The target is the Plasmid stabilization system protein from Planctomycetia: MGLQLRILPRAEHDAQAINDYLYQRTAEGAQRWWLAFEAAVALAAELPQACGLAPEGEATPFEVRQFLFKTRRGRTYRGLFVTVGDELRVLRVRGPGQPPLSEDELA

The starting binder is an antibody Fv, numbered sequentially along each chain: VH: QVQLKESGPGLVQPSQTLSLTCTVSGFSPTILSVNWVRQATGRGLEWMGGVFYDGDESYNSALKSRLTITRDTSKSQVFLKMHSLQSEDTATYYCARPLSLLRGGRWILLAWGQGTTVTVSS VL: DIQMTQSPASLSASLGETVTIECRASEDIDGRLAWYQQKPGKSPQLLIYNAKVLNTGVPSRFSGSGSGTQYSLKINSLQSEDVASYFCQHSYSTPSTFGGGTKLELK

Structure prediction before any mutation:
Amino acid sequence: MGLQLRILPRAEHDAQAINDYLYQRTAEGAQRWWLAFEAAVALAAELPQACGLAPEGEATPFEVRQFLFKTRRGRTYRGLFVTVGDELRVLRVRGPGQPPLSEDELA
Amino acid sequence: QVQLKESGPGLVQPSQTLSLTCTVSGFSPTILSVNWVRQATGRGLEWMGGVFYDGDESYNSALKSRLTITRDTSKSQVFLKMHSLQSEDTATYYCARPLSLLRGGRWILLAWGQGTTVTVSS
Amino acid sequence: DIQMTQSPASLSASLGETVTIECRASEDIDGRLAWYQQKPGKSPQLLIYNAKVLNTGVPSRFSGSGSGTQYSLKINSLQSEDVASYFCQHSYSTPSTFGGGTKLELK
Repeated sequence: MGLQLRILPRAEHDAQAINDYLYQRTAEGAQRWWLAFEAAVALAAELPQACGLAPEGEATPFEVRQFLFKTRRGRTYRGLFVTVGDELRVLRVRGPGQPPLSEDELA
Repeated sequence: QVQLKESGPGLVQPSQTLSLTCTVSGFSPTILSVNWVRQATGRGLEWMGGVFYDGDESYNSALKSRLTITRDTSKSQVFLKMHSLQSEDTATYYCARPLSLLRGGRWILLAWGQGTTVTVSS
Repeated sequence: DIQMTQSPASLSASLGETVTIECRASEDIDGRLAWYQQKPGKSPQLLIYNAKVLNTGVPSRFSGSGSGTQYSLKINSLQSEDVASYFCQHSYSTPSTFGGGTKLELK
């Protein structure tokens, strides 16, 4: 099948913070965001090599990839991940326009 | 579009083992995650346990000694086995998909199967 | 374990009335409360999560409120399709537990 997905604690916190922010705008938008995130991370676990390299990886000794997903109206979010053995590990989730993370900000 | 369907025997005898299958469609098997809930006729809902996207399992402590929940992601199936059935285990058994993969939503039950009624009777 | 106490156990109301169902947790659940509707002969369906977030497709005449240990479900302008049993559930910790339910009938 695909790789075994693991969403690490920092990524979980990032996702929850983004969703809480969107909820303040609309409940429907926050729910759509969860569905988009789940679809994107599942696809990344099935086809990790189809995901592009993340710019954050230039500062690390290992390959960091990203999956992109949108909510309605073109706002793009990024999930940062690595593959380790048979696992896809989501390190962080980034909101629209957020700058690349430093090595220390990657779990 | 996520659909869940429970299947298994409708009638079992006391002391036997219950085996139920939840078949999930419209959802990536990579993140297959299911909770089991039961409801005795005219009574409330009881969370039994679940298996989550990463393979972690969690159980209601009242049932843990006789309950096992497992999944087969290649078949998009989740299984419930419960030993030492008694008449108070007569209930409708539901499998349900959580709202999200994350801890904040894994106990919130977004999509439910139709349920399967199990009667424990001699 | 956190115990959820629902009141009333049963309720009769007329079309167009506003009804309120109460749910009390034995300890603080930090707004981690869901409401479910179960029509006769059907599976439960999610109405509200995180105390006040409406699930997609739920009519706006349903609303949730509360914090700490005390929560309420409100149905404005009762419709005939609202005849059902209603259950609260905390999603705060393991085991997740449900209230005893409230059966709503038309007068």

Structures and outcomes here are all computed: each effect comes from the interface score of a structure prediction model, and no experiment has confirmed any of them.

## Step 1: VH 31 and VH 102

What binding outcome should we expect from VH p.Ile31Val + p.Leu102Ile, relative to the starting design? Likely a comparable one, so the starting design remains the current lead. In CDR-H1, Ile31 packs against the target's Glu38 and Ala42; Val31 keeps only Ala42. In CDR-H3, Leu102 touches Ile7, Glu12 and Trp34, while Ile102 trades Ile7 for Gln16. Both mutations swap one greasy side chain for another of similar size, which probably explains the small effect.

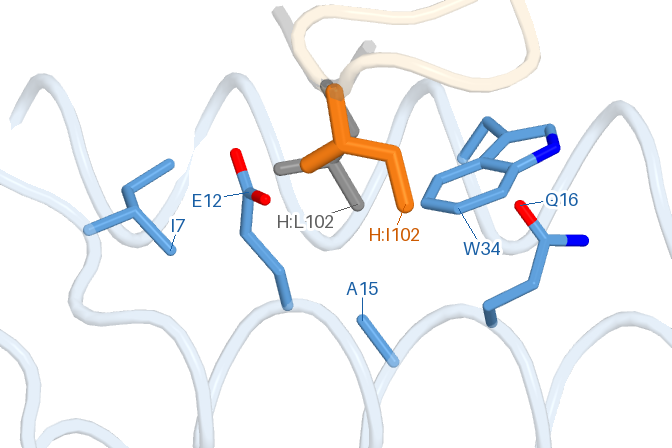
VH p.Leu102Ile beside the target's Ile7, Glu12, Ala15, Gln16 and Trp34, with the old side chain gray, the new one orange and the target blue. These views use one predicted model apiece and draw its polar contacts as dashes; the description keeps to bonds found in a majority of the models.

## Step 2: VH 30 and VH 105

Is VH p.Thr30Arg + p.Gly105Phe harmful or helpful to the complex? Helpful, by prediction, and the pair becomes the current lead. Thr30, in CDR-H1, hydrogen-bonds to the target's Glu46. Arg30 forms a salt bridge with that residue and also packs on Gly2 and Ala45. In CDR-H3, Gly105 has no lasting contact, whereas Phe105 rests on Gln16 and Trp34. Opposite charges meeting at Glu46 likely help, but the two mutations arrive together, so the credit can't be divided.

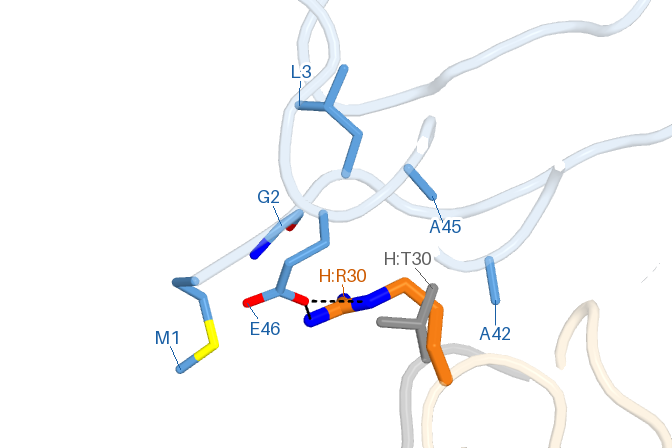
VH p.Thr30Arg near the target's Met1, Gly2, Leu3, Ala42, Ala45 and Glu46.

## Step 3: VH 28 and VH 30

Does VH p.Ser28Asp + p.Arg30Ser weaken binding? Yes, it is predicted to, and the lead stays put. Both residues lie in CDR-H1. At position 28, serine and aspartate alike only graze the target's Ala42. At position 30 the change is greater: Arg30 gives up its salt bridge with Glu46 and its packing on Gly2 and Ala45, and Ser30 offers just a light touch on Ala42. Losing the charge pair is the likeliest reason, though Asp28 may contribute.

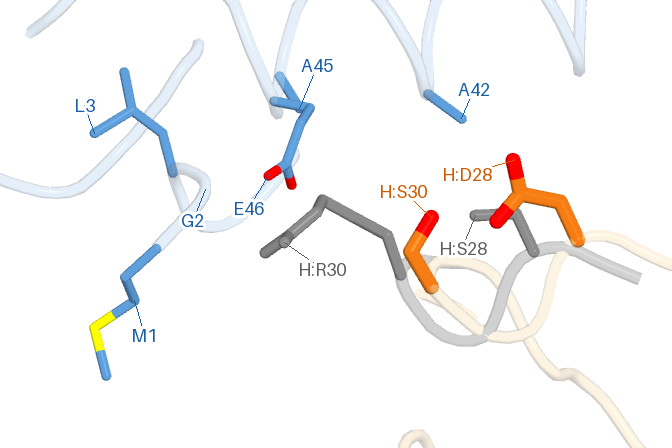
VH p.Ser28Asp and p.Arg30Ser near the target's Met1, Gly2, Leu3, Ala42, Ala45 and Glu46.

## Step 4: VH 100 and VH 110

Within CDR-H3, what should VH p.Ser100His + p.Leu110Gly do relative to the current lead? Binding is likely improved, and this design takes over as the lead. Ser100 packs on the target's Trp34; His100 packs there too and adds a hydrogen bond to it. Leu110 makes only slight contact with Gln31, and Gly110 makes none that lasts. An aromatic, polar histidine plausibly suits a tryptophan neighbour, but no variant tests either mutation alone.

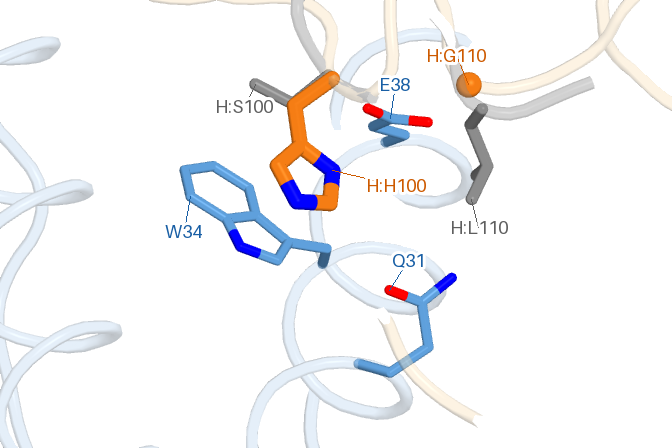
VH p.Ser100His and p.Leu110Gly near the target's Gln31, Trp34 and Glu38.

## Step 5: VH 99 and VL 53

Is VH p.Leu99Pro + VL p.Val53Thr harmful or helpful? Helpful, the model expects, and the pair is carried forward as the current lead. In CDR-H3, Leu99 has no steady partner, and Pro99 merely brushes the target's Glu38. In CDR-L2, Val53 and Thr53 both pack on Tyr23. Elsewhere, VH Ile31 regains its packing on Glu38, and the backbone of VH Arg103 regains a hydrogen bond to Glu12. The mutated side chains themselves explain little of the gain.

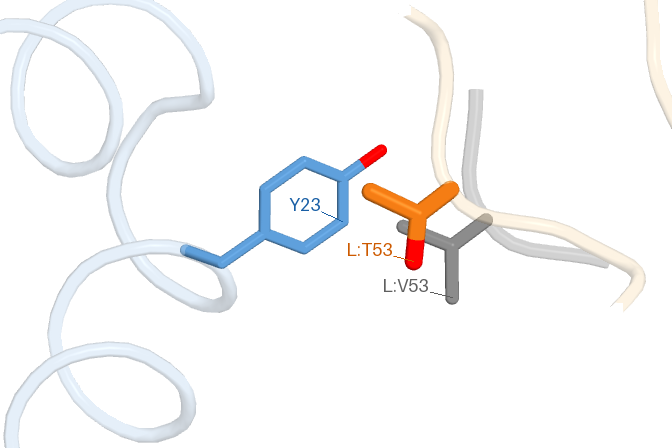
VL p.Val53Thr beside the target's Tyr23.

## Step 6: VH 57 and VH 100

Does VH p.Glu57Leu + p.His100Arg weaken binding? Yes, according to the prediction, so the lead is unchanged. Position 57, in CDR-H2, has no steady contact before or after. In CDR-H3, His100 both packs on and hydrogen-bonds to the target's Trp34; Arg100 still packs there but sends its hydrogen bond to Gln31, and Phe105 loses its hold on Trp34. Weaker engagement of that tryptophan may be the cause.

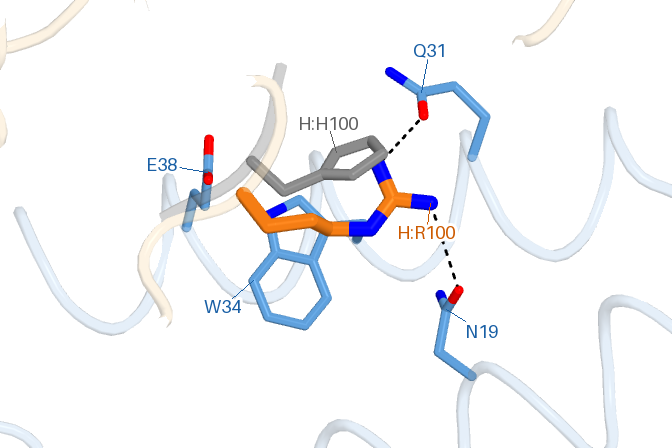
VH p.His100Arg near the target's Asn19, Gln31, Trp34 and Glu38.

## Step 7: VH 53 and VH 97

What is the expected outcome of VH p.Tyr53Leu + p.Arg97Tyr? Binding is likely to be severely impaired, and the lead stands. In CDR-H2, Tyr53 packs on the target's Leu5 and Ile7, its side chain hydrogen-bonds to the backbone of Ile7, and its own backbone bonds to Gln4. In CDR-H3, Arg97 forms a salt bridge with Glu38. Leucine cannot make the side-chain hydrogen bond, and tyrosine cannot supply the positive charge. The model finds no dependable placement for the variant, so its new contacts can't be read.

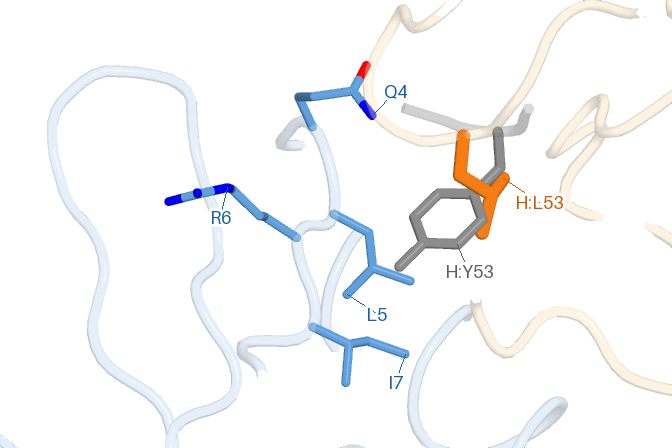
VH p.Tyr53Leu, laid onto the earlier design's pose, near the target's Gln4, Leu5, Arg6 and Ile7.

## Step 8: VH 101 and VL 53

Is VH p.Leu101Gln + VL p.Thr53Ala harmful or helpful? Harmful, and by a wide margin in the prediction; the lead holds. In CDR-H3, Leu101 packs on the target's Ile7 and Glu38, and its backbone hydrogen-bonds to Glu38. In CDR-L2, Thr53 packs on Tyr23. Glutamine puts a polar group where a greasy one met Ile7, a plausible problem. Since the variant's pose is unreliable, neither mutation can be singled out.

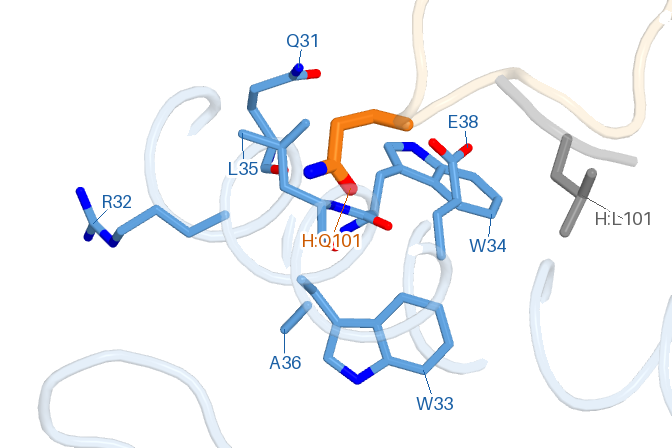
VH p.Leu101Gln, laid onto the earlier design's pose, near the target's Gln31, Arg32, Trp33, Trp34, Leu35, Ala36 and Glu38.

## Step 9: VH 30 and VH 102

Does VH p.Arg30Phe + p.Leu102Met weaken binding? Yes, the model predicts a large loss, and the lead remains. In CDR-H1, Arg30 packs on the target's Gly2, hydrogen-bonds to the backbone of Leu3 and forms a salt bridge with Glu46. Phe30 only packs, on Gly2 and Glu46. In CDR-H3, Met102 keeps Glu12 and Trp34 but exchanges Gln16 for Phe37. An uncharged ring cannot replace the salt bridge, which probably matters, though Met102 may share the blame.

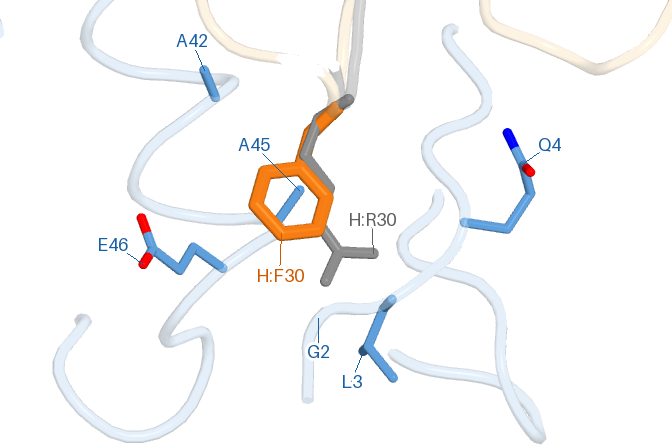
VH p.Arg30Phe near the target's Gly2, Leu3, Gln4, Ala42, Ala45 and Glu46.

## Step 10: VH 31 and VH 102

What happens when histidine enters both loops, as VH p.Ile31His + p.Leu102His? Binding is likely far poorer than the current lead's, so nothing is carried forward. Ile31 in CDR-H1 packs on the target's Glu38 and Ala42; Leu102 in CDR-H3 packs on Glu12, Gln16 and Trp34. Histidine is more polar than either residue it replaces, which may cost greasy packing at both sites. The model offers no trustworthy pose to show what replaces it.

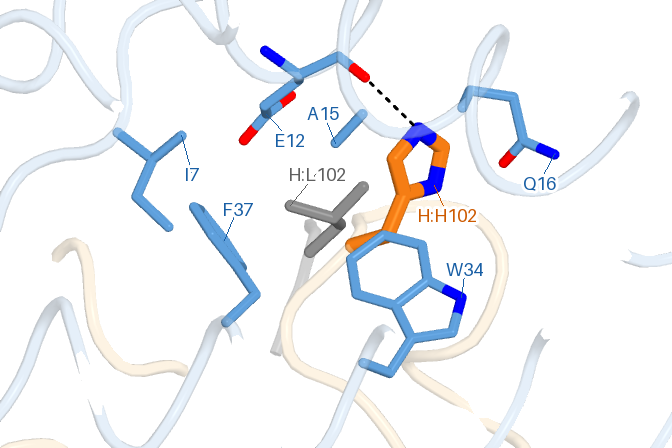
VH p.Leu102His near the target's Ile7, Glu12, Ala15, Gln16, Trp34 and Phe37.

## Step 11: VH 100 and VL 52

Is VH p.His100Trp + VL p.Lys52Tyr harmful or helpful? Strongly harmful, by prediction, and the lead is kept. In CDR-H3, Trp100 packs on the target's Gln31 and Trp34 but lacks His100's hydrogen bond to Trp34. In CDR-L2, Lys52's faint contact with Tyr23 disappears. The whole pose also shifts: VH Ile31 loses Ala42, and the backbone of VH Arg103 loses Glu12. Tryptophan's greater bulk may drive the shift, but the pairing leaves that open.

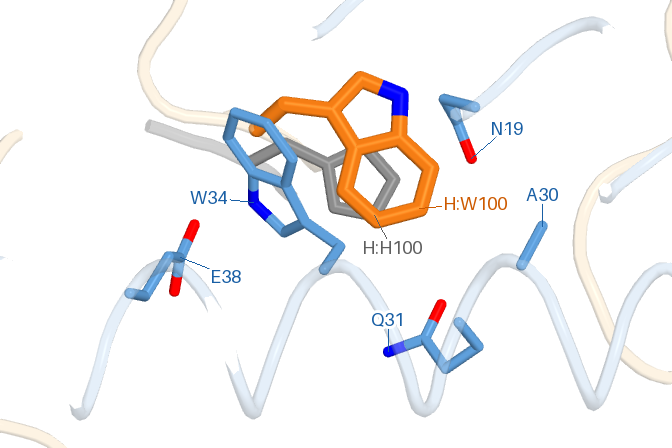
VH p.His100Trp near the target's Asn19, Ala30, Gln31, Trp34 and Glu38.

## Step 12: VH 102 and VH 103

Does VH p.Leu102Phe + p.Arg103Asp, two neighbours in CDR-H3, weaken binding? Yes, and the predicted loss is large; the lead stays. Phe102 actually touches more of the target than Leu102 did: Ile7, Ala15 and Phe37 join Glu12 and Trp34, while Gln16 drops out. Asp103 keeps the backbone hydrogen bond to Glu12 but sets a negative charge close to that negative residue. Repulsion there is a likely factor, and extra packing evidently doesn't make up for the losses.

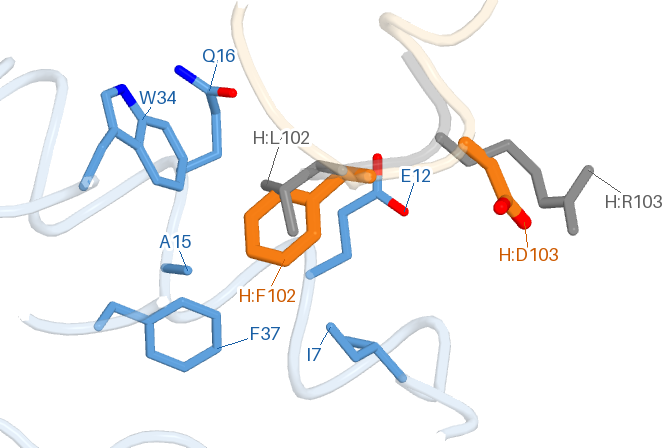
VH p.Leu102Phe and p.Arg103Asp near the target's Ile7, Glu12, Ala15, Gln16, Trp34 and Phe37.

## Step 13: VH 100 and VH 103

What should we expect of VH p.His100Ile + p.Arg103Lys, again in CDR-H3? A much weaker complex, the model suggests, leaving the lead in place. Ile100 still packs on the target's Trp34 but cannot hydrogen-bond to it through its side chain. Lys103 retains the positive charge, yet the backbone hydrogen bond to Glu12 is gone and only a glancing contact remains. The lost polar contacts probably contribute, in shares we can't assign.

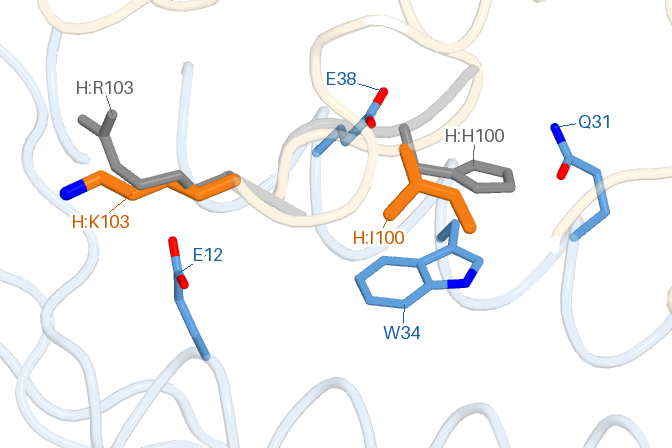
VH p.His100Ile and p.Arg103Lys near the target's Glu12, Gln31, Trp34 and Glu38.

## Step 14: VH 31 and VH 100

Is VH p.Ile31Ala + p.His100Glu harmful or helpful? Harmful, with a large predicted drop, so the lead is untouched. Ile31 in CDR-H1 packs on the target's Glu38 and Ala42, and alanine has much less side chain to do so. His100 in CDR-H3 packs on and hydrogen-bonds to Trp34; glutamate brings a negative charge instead of a ring. The lost bulk and ring may both hurt, but the variant's placement is too uncertain to check.

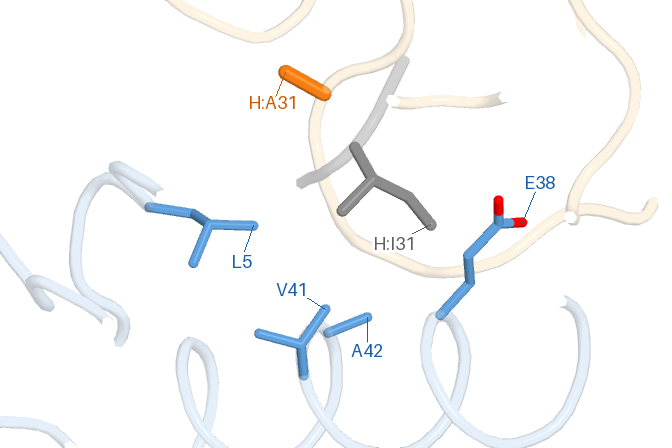
VH p.Ile31Ala, laid onto the earlier design's pose, near the target's Leu5, Glu38, Val41 and Ala42.

## Step 15: VH 31 and VL 53

Does VH p.Ile31Met + VL p.Thr53Tyr weaken binding? Yes, considerably, in the model's estimate, and the lead survives. In CDR-H1, Met31 stays greasy and packs on the target's Leu5, Val41 and Ala42, but leaves Glu38. In CDR-L2, Tyr53 still packs on Tyr23, as Thr53 did. VH Arg103 swaps its backbone hydrogen bond to Glu12 for packing. These contacts don't fully explain so large a loss.

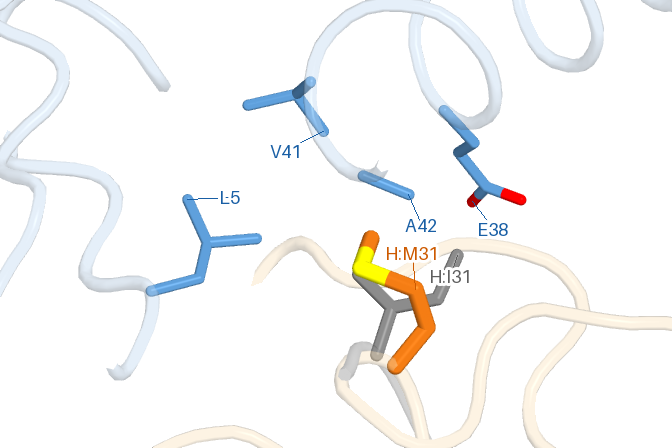
VH p.Ile31Met near the target's Leu5, Glu38, Val41 and Ala42.

## Step 16: VH 31 and VH 102

What is the likely effect of VH p.Ile31Lys + p.Leu102Tyr? Binding is expected to be greatly impaired, and the lead carries on. Ile31 in CDR-H1 packs on the target's Glu38 and Ala42. Lysine might seem attractive beside a glutamate, but a charged group is a poor match for Ala42. In CDR-H3, Leu102's packing on Glu12, Gln16 and Trp34 gives way to a bulkier, more polar tyrosine. No reliable pose emerges, so the damage can't be traced to either mutation.

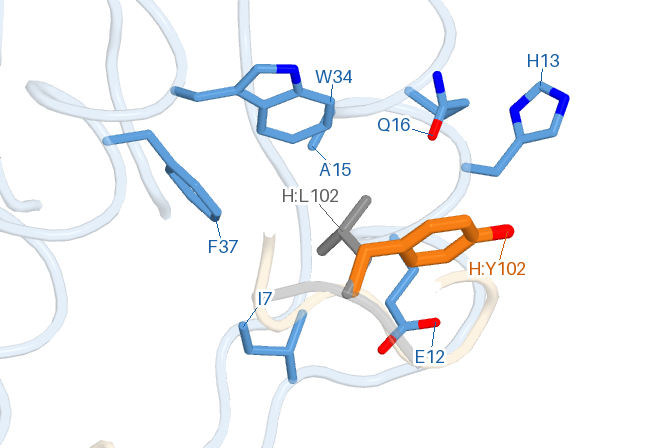
VH p.Leu102Tyr, laid onto the earlier design's pose, near the target's Ile7, Glu12, His13, Ala15, Gln16, Trp34 and Phe37.

## Step 17: VH 31 and VH 97

Is VH p.Ile31Asp + p.Arg97Tyr harmful or helpful? Harmful, again by a large predicted margin, and the lead is retained. Asp31 would bring a negative charge to the CDR-H1 position that packs on the target's Glu38 and Ala42, while Tyr97 removes the CDR-H3 arginine that forms a salt bridge with the same Glu38. Both changes plausibly make the charges around Glu38 less favourable, though the model gives no firm pose to confirm it.

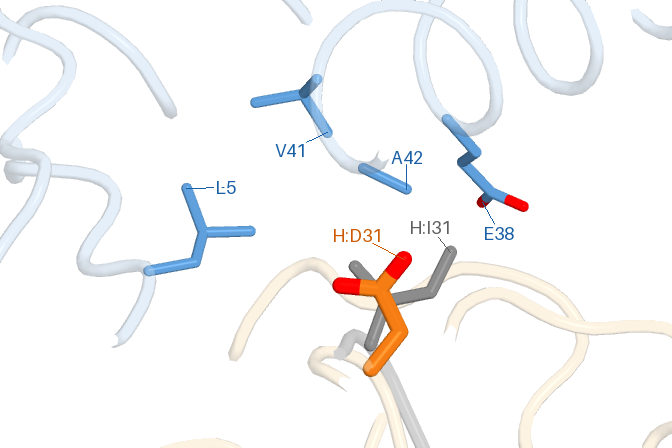
VH p.Ile31Asp, laid onto the earlier design's pose, near the target's Leu5, Glu38, Val41 and Ala42.

## What this target wants

The overall best is the lead set at step 5, predicted to bind far better than the starting design: VH: QVQLKESGPGLVQPSQTLSLTCTVSGFSPRILSVNWVRQATGRGLEWMGGVFYDGDESYNSALKSRLTITRDTSKSQVFLKMHSLQSEDTATYYCARPPHLLRGFRWILGAWGQGTTVTVSS VL: DIQMTQSPASLSASLGETVTIECRASEDIDGRLAWYQQKPGKSPQLLIYNAKTLNTGVPSRFSGSGSGTQYSLKINSLQSEDVASYFCQHSYSTPSTFGGGTKLELK

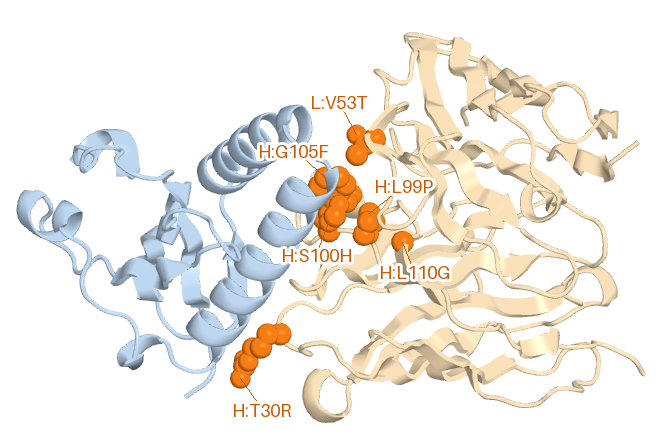
The whole final complex, with the target pale blue, the binder pale orange and the side chains that differ from the start shown as orange spheres.

So what do the predictions favor? Positive charge opposite the target's acidic residues: arginine at VH 30 for Glu46, where serine and phenylalanine both fare worse, and arginine at VH 97 for Glu38. At VH 31 they favor a compact, greasy, branched side chain: isoleucine, with valine about as good, while alanine, methionine, histidine, lysine and aspartate all accompany large losses. VH 102 looks similar: leucine or isoleucine, rather than methionine, histidine or a larger ring.

At VH 100, histidine beside Trp34 does better than serine, arginine, tryptophan, isoleucine or glutamate. Tyr53 and Leu101 of VH are best left alone, and so is Arg103, where neither aspartate nor lysine helps. Phe105 of VH adds packing near Trp34. At VL 53, threonine on Tyr23 is the safer choice over alanine or tyrosine.

What to avoid, then, is negative charge facing Glu12 or Glu38, polar groups in the greasy spots, and extra bulk for its own sake. Every mutation here was tested with a partner, so each lesson about a single position is a lead to test, not a settled rule.